# Designing a nanobody against a bacterial ester cyclase

The nanobody covers a largely helical patch of a bacterial ester cyclase, where aromatic and aliphatic side chains mix with polar and charged ones, and neighbouring strands and loops complete the surface. Every structure and binding outcome here comes from a predictive model, not from measurement.

Target sequence: MEQFKKNKEFIIEYFAAVSGVAKSRSLMEQFATDQGLIGHVEFFEAAFPKYEVLADEITAEDNRVVVRARFKGTHQGDLAGIPATYKSVEFPFAIGYEVENNKIVNHWLIADQMSLMEQLGATPKAEAVH

Starting nanobody: QVQLQESGGGLVQAGGSLRLSCTTSGFSLSFNEMSWFRQAPGEEREFVGAIWVKRGTTDYADSVKGRFTISRDNAKNTFYLQMNSLKTEDTAVYYCARLDFKGLFESTVVWGQGTQVTVSS

In silico complex, binder last:
């Protein structure tokens, strides 16, 4: 099987393993060595316990896999200074993974932050964290 | 910008204790997770433990649970790794790290320079 097909199957497996379940470091370490990704997942898990990630389109080339996806969760914890609103949100994101030796070693992420903030009832300026 | 500085490494006998410090400088500690990693020669960098700053909850690698404790001193912008019952296998360069967010979906890991811990038998 060509490596990009194996990488695509690996990311499909990763999404299936983490979507809708509690995302611990030990679970993430089964799929990733990218500490930025692991930390980012822990950050969102804390605010949206058991959030879902739903893959809509997956494209792979060489060691790269790009997923167009949706985030679904209920806001139950602090999100960068925004107290729990208990609102359910669903917003699109795109994420690129670099895969080496059956592990995610790097990523990039672009997401609809405005949609998230509007669904939480927060202003766009309140979403800035610095 | 965030800058991290570890200190407190050194040589210690097996069974001994050592406390590492990680002092942050630069701007706001608005986030969220501070963590410790270690790397022995020829090995990959290994997670040791972390503290979620706002919650105060901690998480530890199985290999150090019950022996290592992370704490913080907000007045000094300092995080500590208390290492007790040290083993020769704990010999490594220890790094502190901070997950920094520029927006909700743009984050980086900021690493310290590392401090050597050597456990002799």
């Amino acid at each position: 099987m060509e490596q990009f097909k194996k990488n695509k199957e690996f990311i499909i497996e990763y999404f299936a393993a983490v979507s809708g379940v509690a995302k611990s470091r030990s679970l993430m370490e089964q799929f990733a060595t990218d500490q930025g990704l692991i930390g980012h997942v822990e950050f969102f898990e804390a605010a949206f316990p058991k959030y879902e990630v739903l893959a809509d389109e997956i494209t792979a080339e060489d060691n790269r896999v790009v997923v167009r996806a949706r985030f679904k969760g209920t806001h139950q914890g602090d999100l960068a200074g925004i107290p729990a609103t208990y609102k359910s949100v669903e917003f699109p994101f795109a994420i690129g993974y670099e895969v080496e030796n059956n592990k995610i070693v790097n990523h990039w992420l672009i997401a609809d932050q405005m949609s998230l903030m509007e669904q939480l009832g927060a202003t766009p300026k309140a979403e800035a964290v610095h | 910008q965030v800058q991290l500085q570890e200190s407190g490494g050194g040589l210690v006998q097996a069974g001994g204790s050592l406390r590492l410090s990680c002092t942050t400088s630069g701007f706001s500690l608005s986030f969220n997770e501070m963590s410790w990693f270690r790397q022995a020669p020829g090995e990959e960098r290994e997670f040791v433990g972390a503290i979620w700053v706002k919650r105060g909850t901690t998480d530890y690698a199985d290999s150090v649970k019950g022996r290592f404790t992370i704490s913080r001193d907000n007045a000094k912008n300092t995080f500590y790794l208390q290492m007790n019952s040290l083993k020769t296998e704990d010999t490594a360069v220890y790094y502190c790290a901070r997950l920094d967010f520029k927006g909700l979906f743009e984050s980086t890991v900021v690493w310290g320079q590392g401090t050597q811990v050597t456990v002799s038998s």

Residues are numbered sequentially along each chain, not by an antibody scheme, and belong to the nanobody unless assigned to the target. Each design mutates the incumbent, the best design so far, and is compared with it.

1. What does R55G+L99Y do to the starting nanobody? Predicted affinity falls sharply. In CDR2, R55 only grazes target A46, while L99 in CDR3 rests against target G39. A tyrosine may be too bulky so near the target helix, but the variant cannot be placed reliably, and either mutation could be responsible.

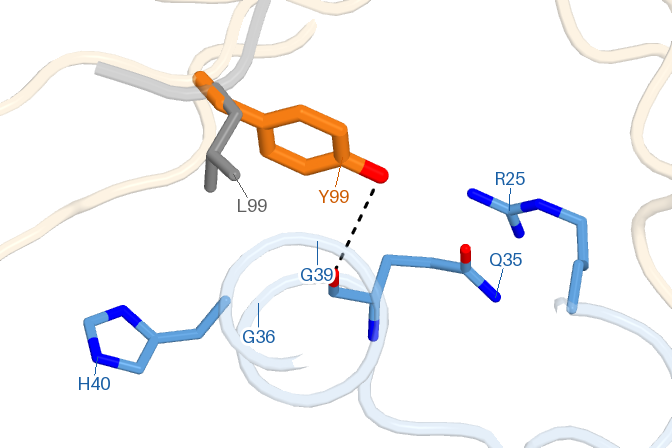
L99Y near target G39 and H40, with the old side chain gray, the new one orange and target residues blue. Throughout, dashed lines are the polar contacts of just the one model drawn; the discussion ignores those that don't recur across predictions.

2. How does E33R+K54I compare? It underperforms in silico. Position 33 in CDR1 trades a like-charge encounter with target E42 for a salt bridge, and W52 gains contact with target A46. In CDR2, K54 skims target D78, A80 and G81, whereas I54 brushes only D78. Losing a positive charge near that aspartate may outweigh the gains.

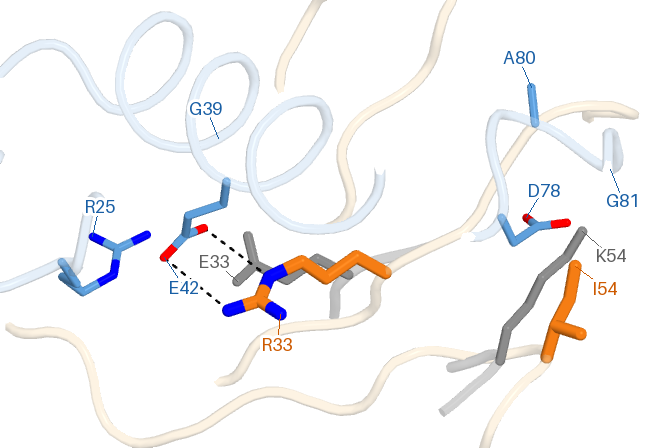
E33R+K54I with target E42, D78, A80 and G81.

3. What happens with F31Y+L104Y? The pair is predicted to weaken binding. Neither residue at CDR1 position 31 makes a steady contact. In CDR3, L104 lies against target F43, L79 and Q113, with backbone hydrogen bonds to target H40 and Q113. Tyrosine reaches target A80 and M117 but gives up F43 and the H40 bond, suggesting that the larger ring shifts the loop.

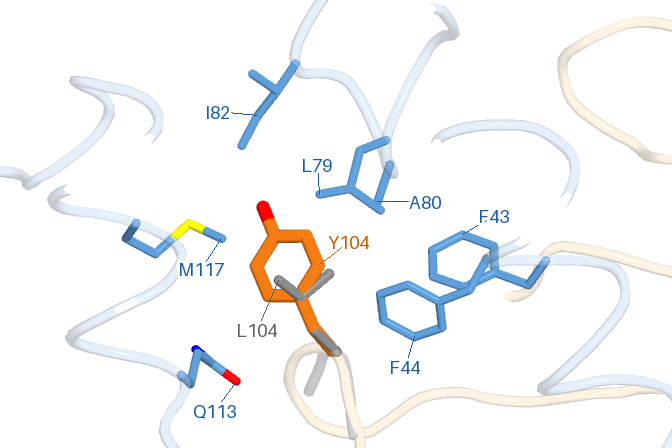
L104Y among target F43, L79, A80, Q113 and M117.

4. Where does E33Q+G103N land? It is superior by the score and becomes the incumbent. Glutamine only brushes target E42, but it removes the negative charge that E33 holds beside it. CDR3 position 103 grazes target Q113 both before and after. Relief of repulsion is a plausible explanation, though neither mutation is tested alone.

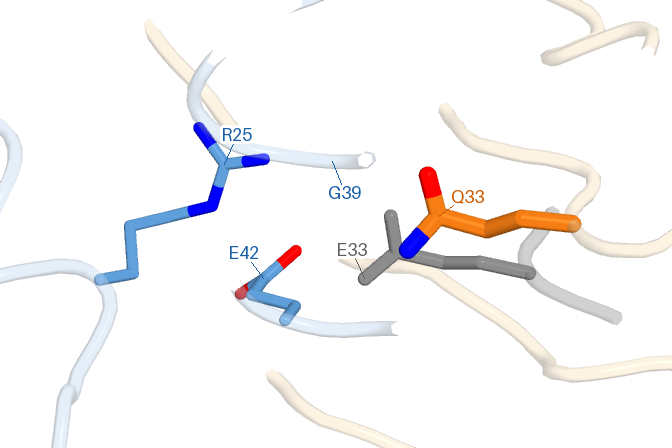
E33Q near target R25, G39 and E42.

5. What follows from S30G+K54R? Predicted affinity rises, and both mutations carry forward. K54 has no lasting contact in the incumbent, whereas R54 forms a salt bridge with target D78 and leans on target G81. Position 30 in CDR1 stays unengaged. Arginine's reach and broad charged tip may suit this loop, although a backbone effect from glycine remains possible.

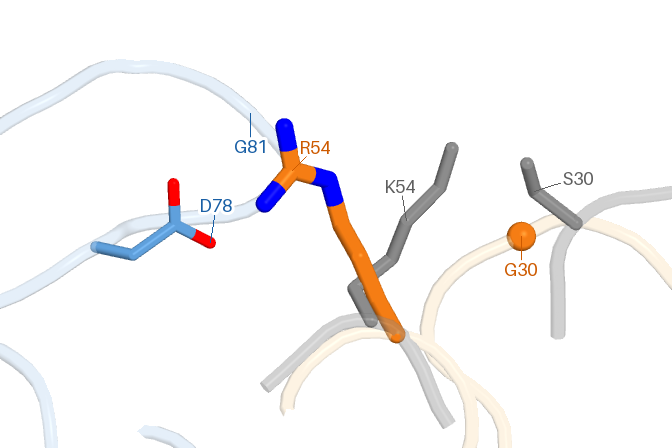
S30G+K54R with target D78 and G81.

6. How does R54Y+E106Y fare? It is far inferior by the score. Y54 keeps neither the salt bridge to target D78 nor the contact with target G81. In CDR3, Y106 merely skims target H40, as E106 does, and V109 loses its contact with target Q35. The new rings appear to offer nothing in exchange for these losses.

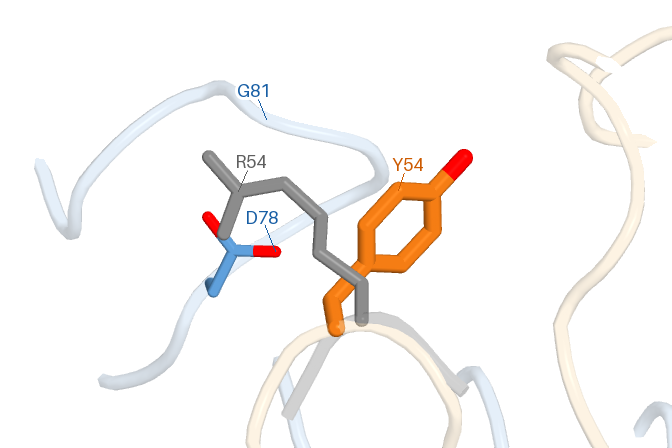
R54Y beside target D78 and G81.

7. What is the effect of R54K+L104H? It is expected to reduce affinity greatly, and no trustworthy binding arrangement emerges. Lysine preserves the charge, but it did not form R54's bridge to target D78 in earlier designs. Histidine puts a polar ring where leucine meets the hydrophobic target residues F43 and L79. Both changes could contribute.

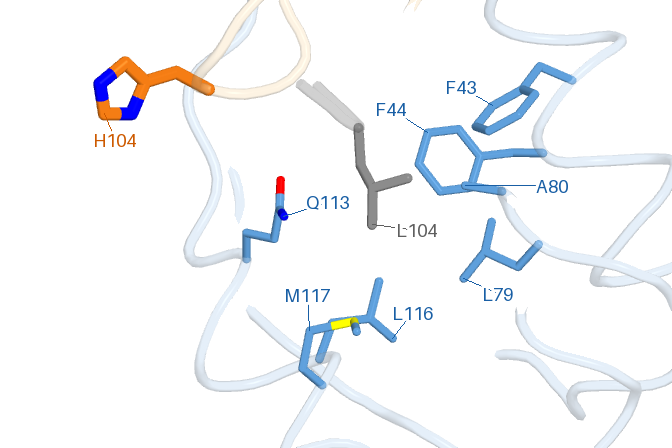
L104H laid onto the earlier design's pose, near target F43, L79 and Q113.

8. What does N103Q+F105Y bring? A steep fall in predicted affinity, with the nanobody's placement left uncertain. N103 hardly reaches target Q113, but F105 in CDR3 nestles among target F44, F91, L109, A111, Q113 and L116. This mostly nonpolar pocket may have neither room nor a hydrogen-bond partner for tyrosine's hydroxyl.

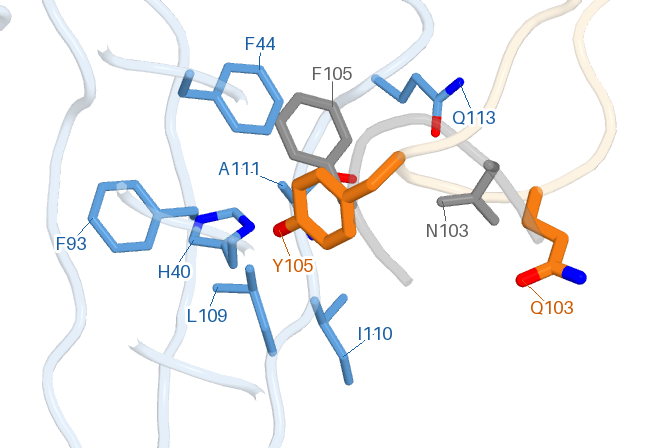
N103Q+F105Y with target F44, L109, A111 and Q113.

9. How does the complex respond to R55Q+V109A? The variant underperforms badly in silico and has no dependable pose. In the incumbent, R55 skims target F43, A46 and D78, and V109 sits against target Q35. The mutations remove a charge and trim a side chain, but such modest contacts do not readily explain so large a drop.

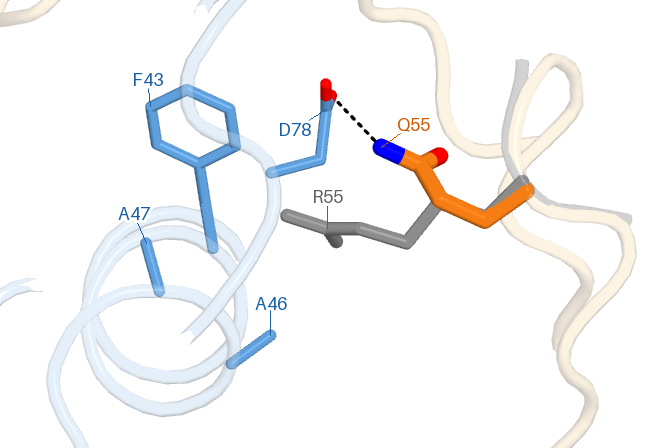
R55Q near target F43, A46 and D78.

10. What about R55I+F101G? It is predicted to weaken binding severely, leaving the new contacts unresolved. Besides replacing the lightly engaged R55, it deletes the CDR3 ring that lies against target H40 and F43. Glycine cannot fill that space and may also loosen the loop.

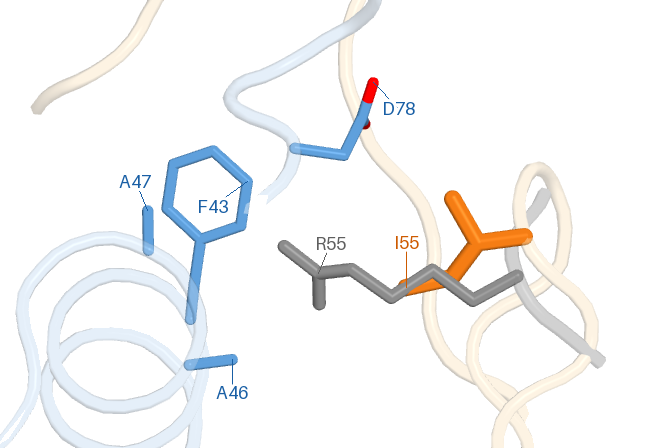
R55I with target F43, A46, A47 and D78.

11. Where does W52M+F105L leave the design? Far below the incumbent in predicted affinity, and without a convincing pose. W52 in CDR2 covers target E42 and F43, while F105 occupies the pocket around target F44 and F91. Both replacements are hydrophobic, which suggests that aromatic size or shape matters at one or both sites.

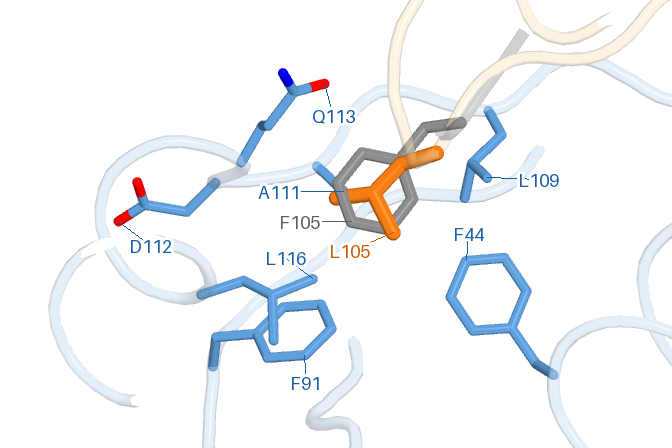
F105L among target F44, F91, L109 and L116.

12. How does W52S+F101L perform? It is markedly inferior by the score. Serine loses tryptophan's contacts with target E42 and F43. L101 still meets target F43 but no longer H40, and the hydrogen bond from S107 in CDR3 to that histidine disappears too. The smaller side chains seem unable to cover this helix as fully.

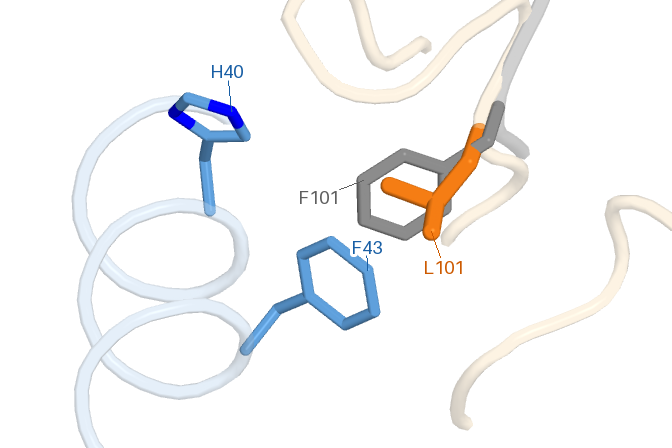
F101L beside target H40 and F43.

13. What comes of Q33A+S107P? Predicted affinity falls heavily, and the complex cannot be modelled with confidence. In the incumbent, Q33 hydrogen-bonds to target E42 and S107 to target H40. Neither new side chain can make such a bond, and proline may also force a different shape on CDR3.

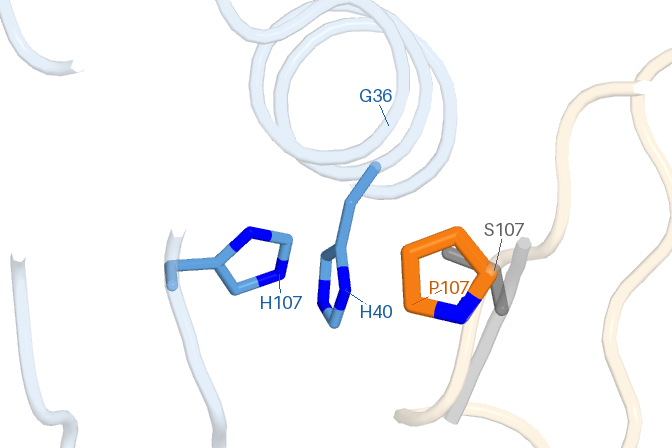
S107P near target G36, H40 and H107.

14. What does N32D+R55T change? It is expected to enhance affinity, and this design takes over as the incumbent. The compact threonine settles against target D78, which arginine only grazes. CDR1 position 32 has no steady contact before or after, but neighbouring F31 now meets target F43. Closer packing may explain the gain, though neither mutation can be credited alone.

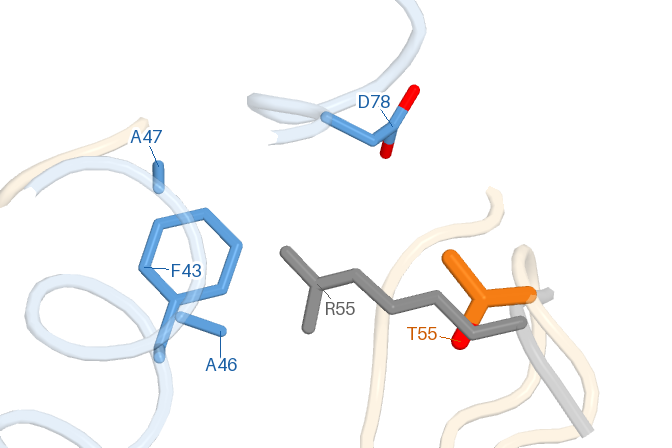
R55T near target F43, A46 and D78.

15. How does R54I+L99D turn out? It underperforms by a wide margin in silico, with no reliable placement. Isoleucine cannot reproduce R54's salt bridge to target D78, and the arginine's contacts with target A80 and G81 are also at risk. Aspartate brings a charge where L99 lies on target G39, and burying it would probably be costly.

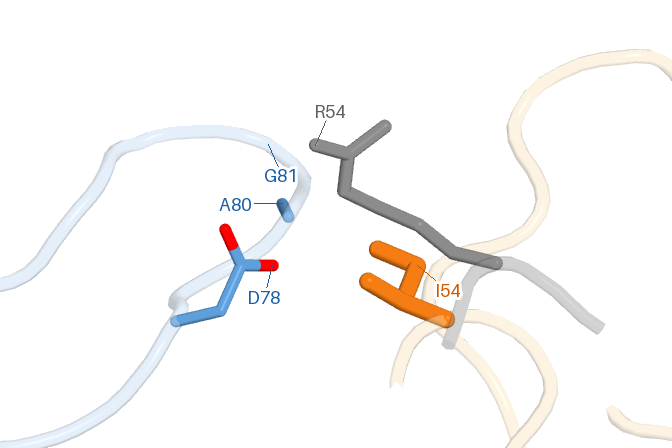
R54I with target D78, A80 and G81.

16. What is the result of S28T+V53L? Predicted affinity is essentially unchanged, so the incumbent stays. Neither position 28 in CDR1 nor position 53 in CDR2 engages the target steadily, before or after. Both swaps are conservative, which may be why they are tolerated.

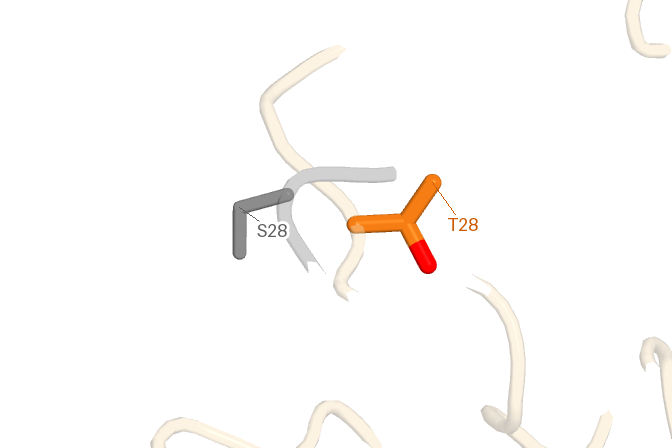
S28T, with no target residue close enough to draw.

17. How does T55A+S107P compare? It is predicted to weaken binding greatly, and its pose is uncertain. Alanine shortens the side chain resting on target D78, while proline removes the hydroxyl available to bond with target H40. Both designs containing S107P fare poorly, which casts suspicion on proline, although each carries another mutation.

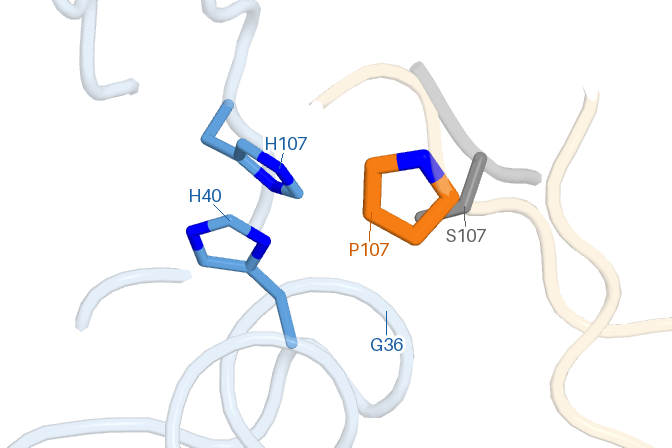
S107P with target G36, H40 and H107.

The best overall is design 14, which is far superior to the starting nanobody by the score and has a confidently predicted interface. It carries S30G+N32D+E33Q+K54R+R55T+G103N.

Final nanobody: QVQLQESGGGLVQAGGSLRLSCTTSGFSLGFDQMSWFRQAPGEEREFVGAIWVRTGTTDYADSVKGRFTISRDNAKNTFYLQMNSLKTEDTAVYYCARLDFKNLFESTVVWGQGTQVTVSS

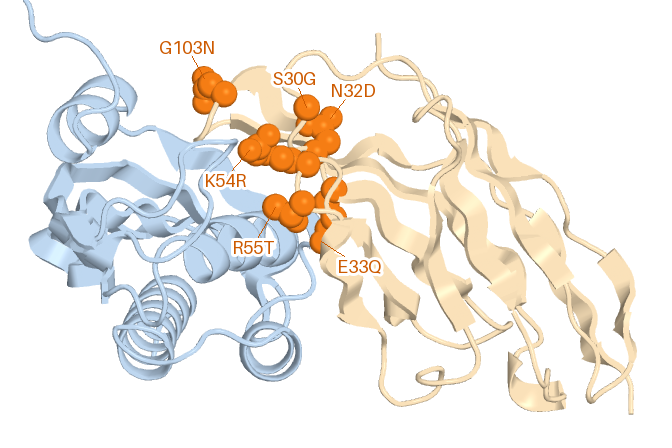
The whole final complex, with the target pale blue, the nanobody pale orange and side chains that differ from the start as orange spheres.

What does this target want from a binder? The predictions favor a closely fitted, hydrophobic CDR3: F105 in the pocket around target F44, F91 and L116, L104 against target F43 and L79, F101 on target H40 and F43, and L99 over target G39. Backbone hydrogen bonds between L104 and target H40 and Q113, and a bond from S107 to that same histidine, accompany this packing. W52 and F31 add rings around target F43, while framework residues F37 and W111 meet target Q35 and F47 meets target R25.

Near the target's acidic residues, the predictions favor arginine at 54 to pair with target D78, threonine at 55 to pack beside it, and neutral glutamine at 33 near target E42. D59 still places a like charge close to that glutamate, and remains untested. The predictions argue against shrinking the aromatics at 52, 101 and 105, putting polar rings or charge at 99, 104 or 105, replacing R54, and introducing proline at 107. Because every mutation comes paired with another, each of these preferences is an inference from the contacts and outcomes together.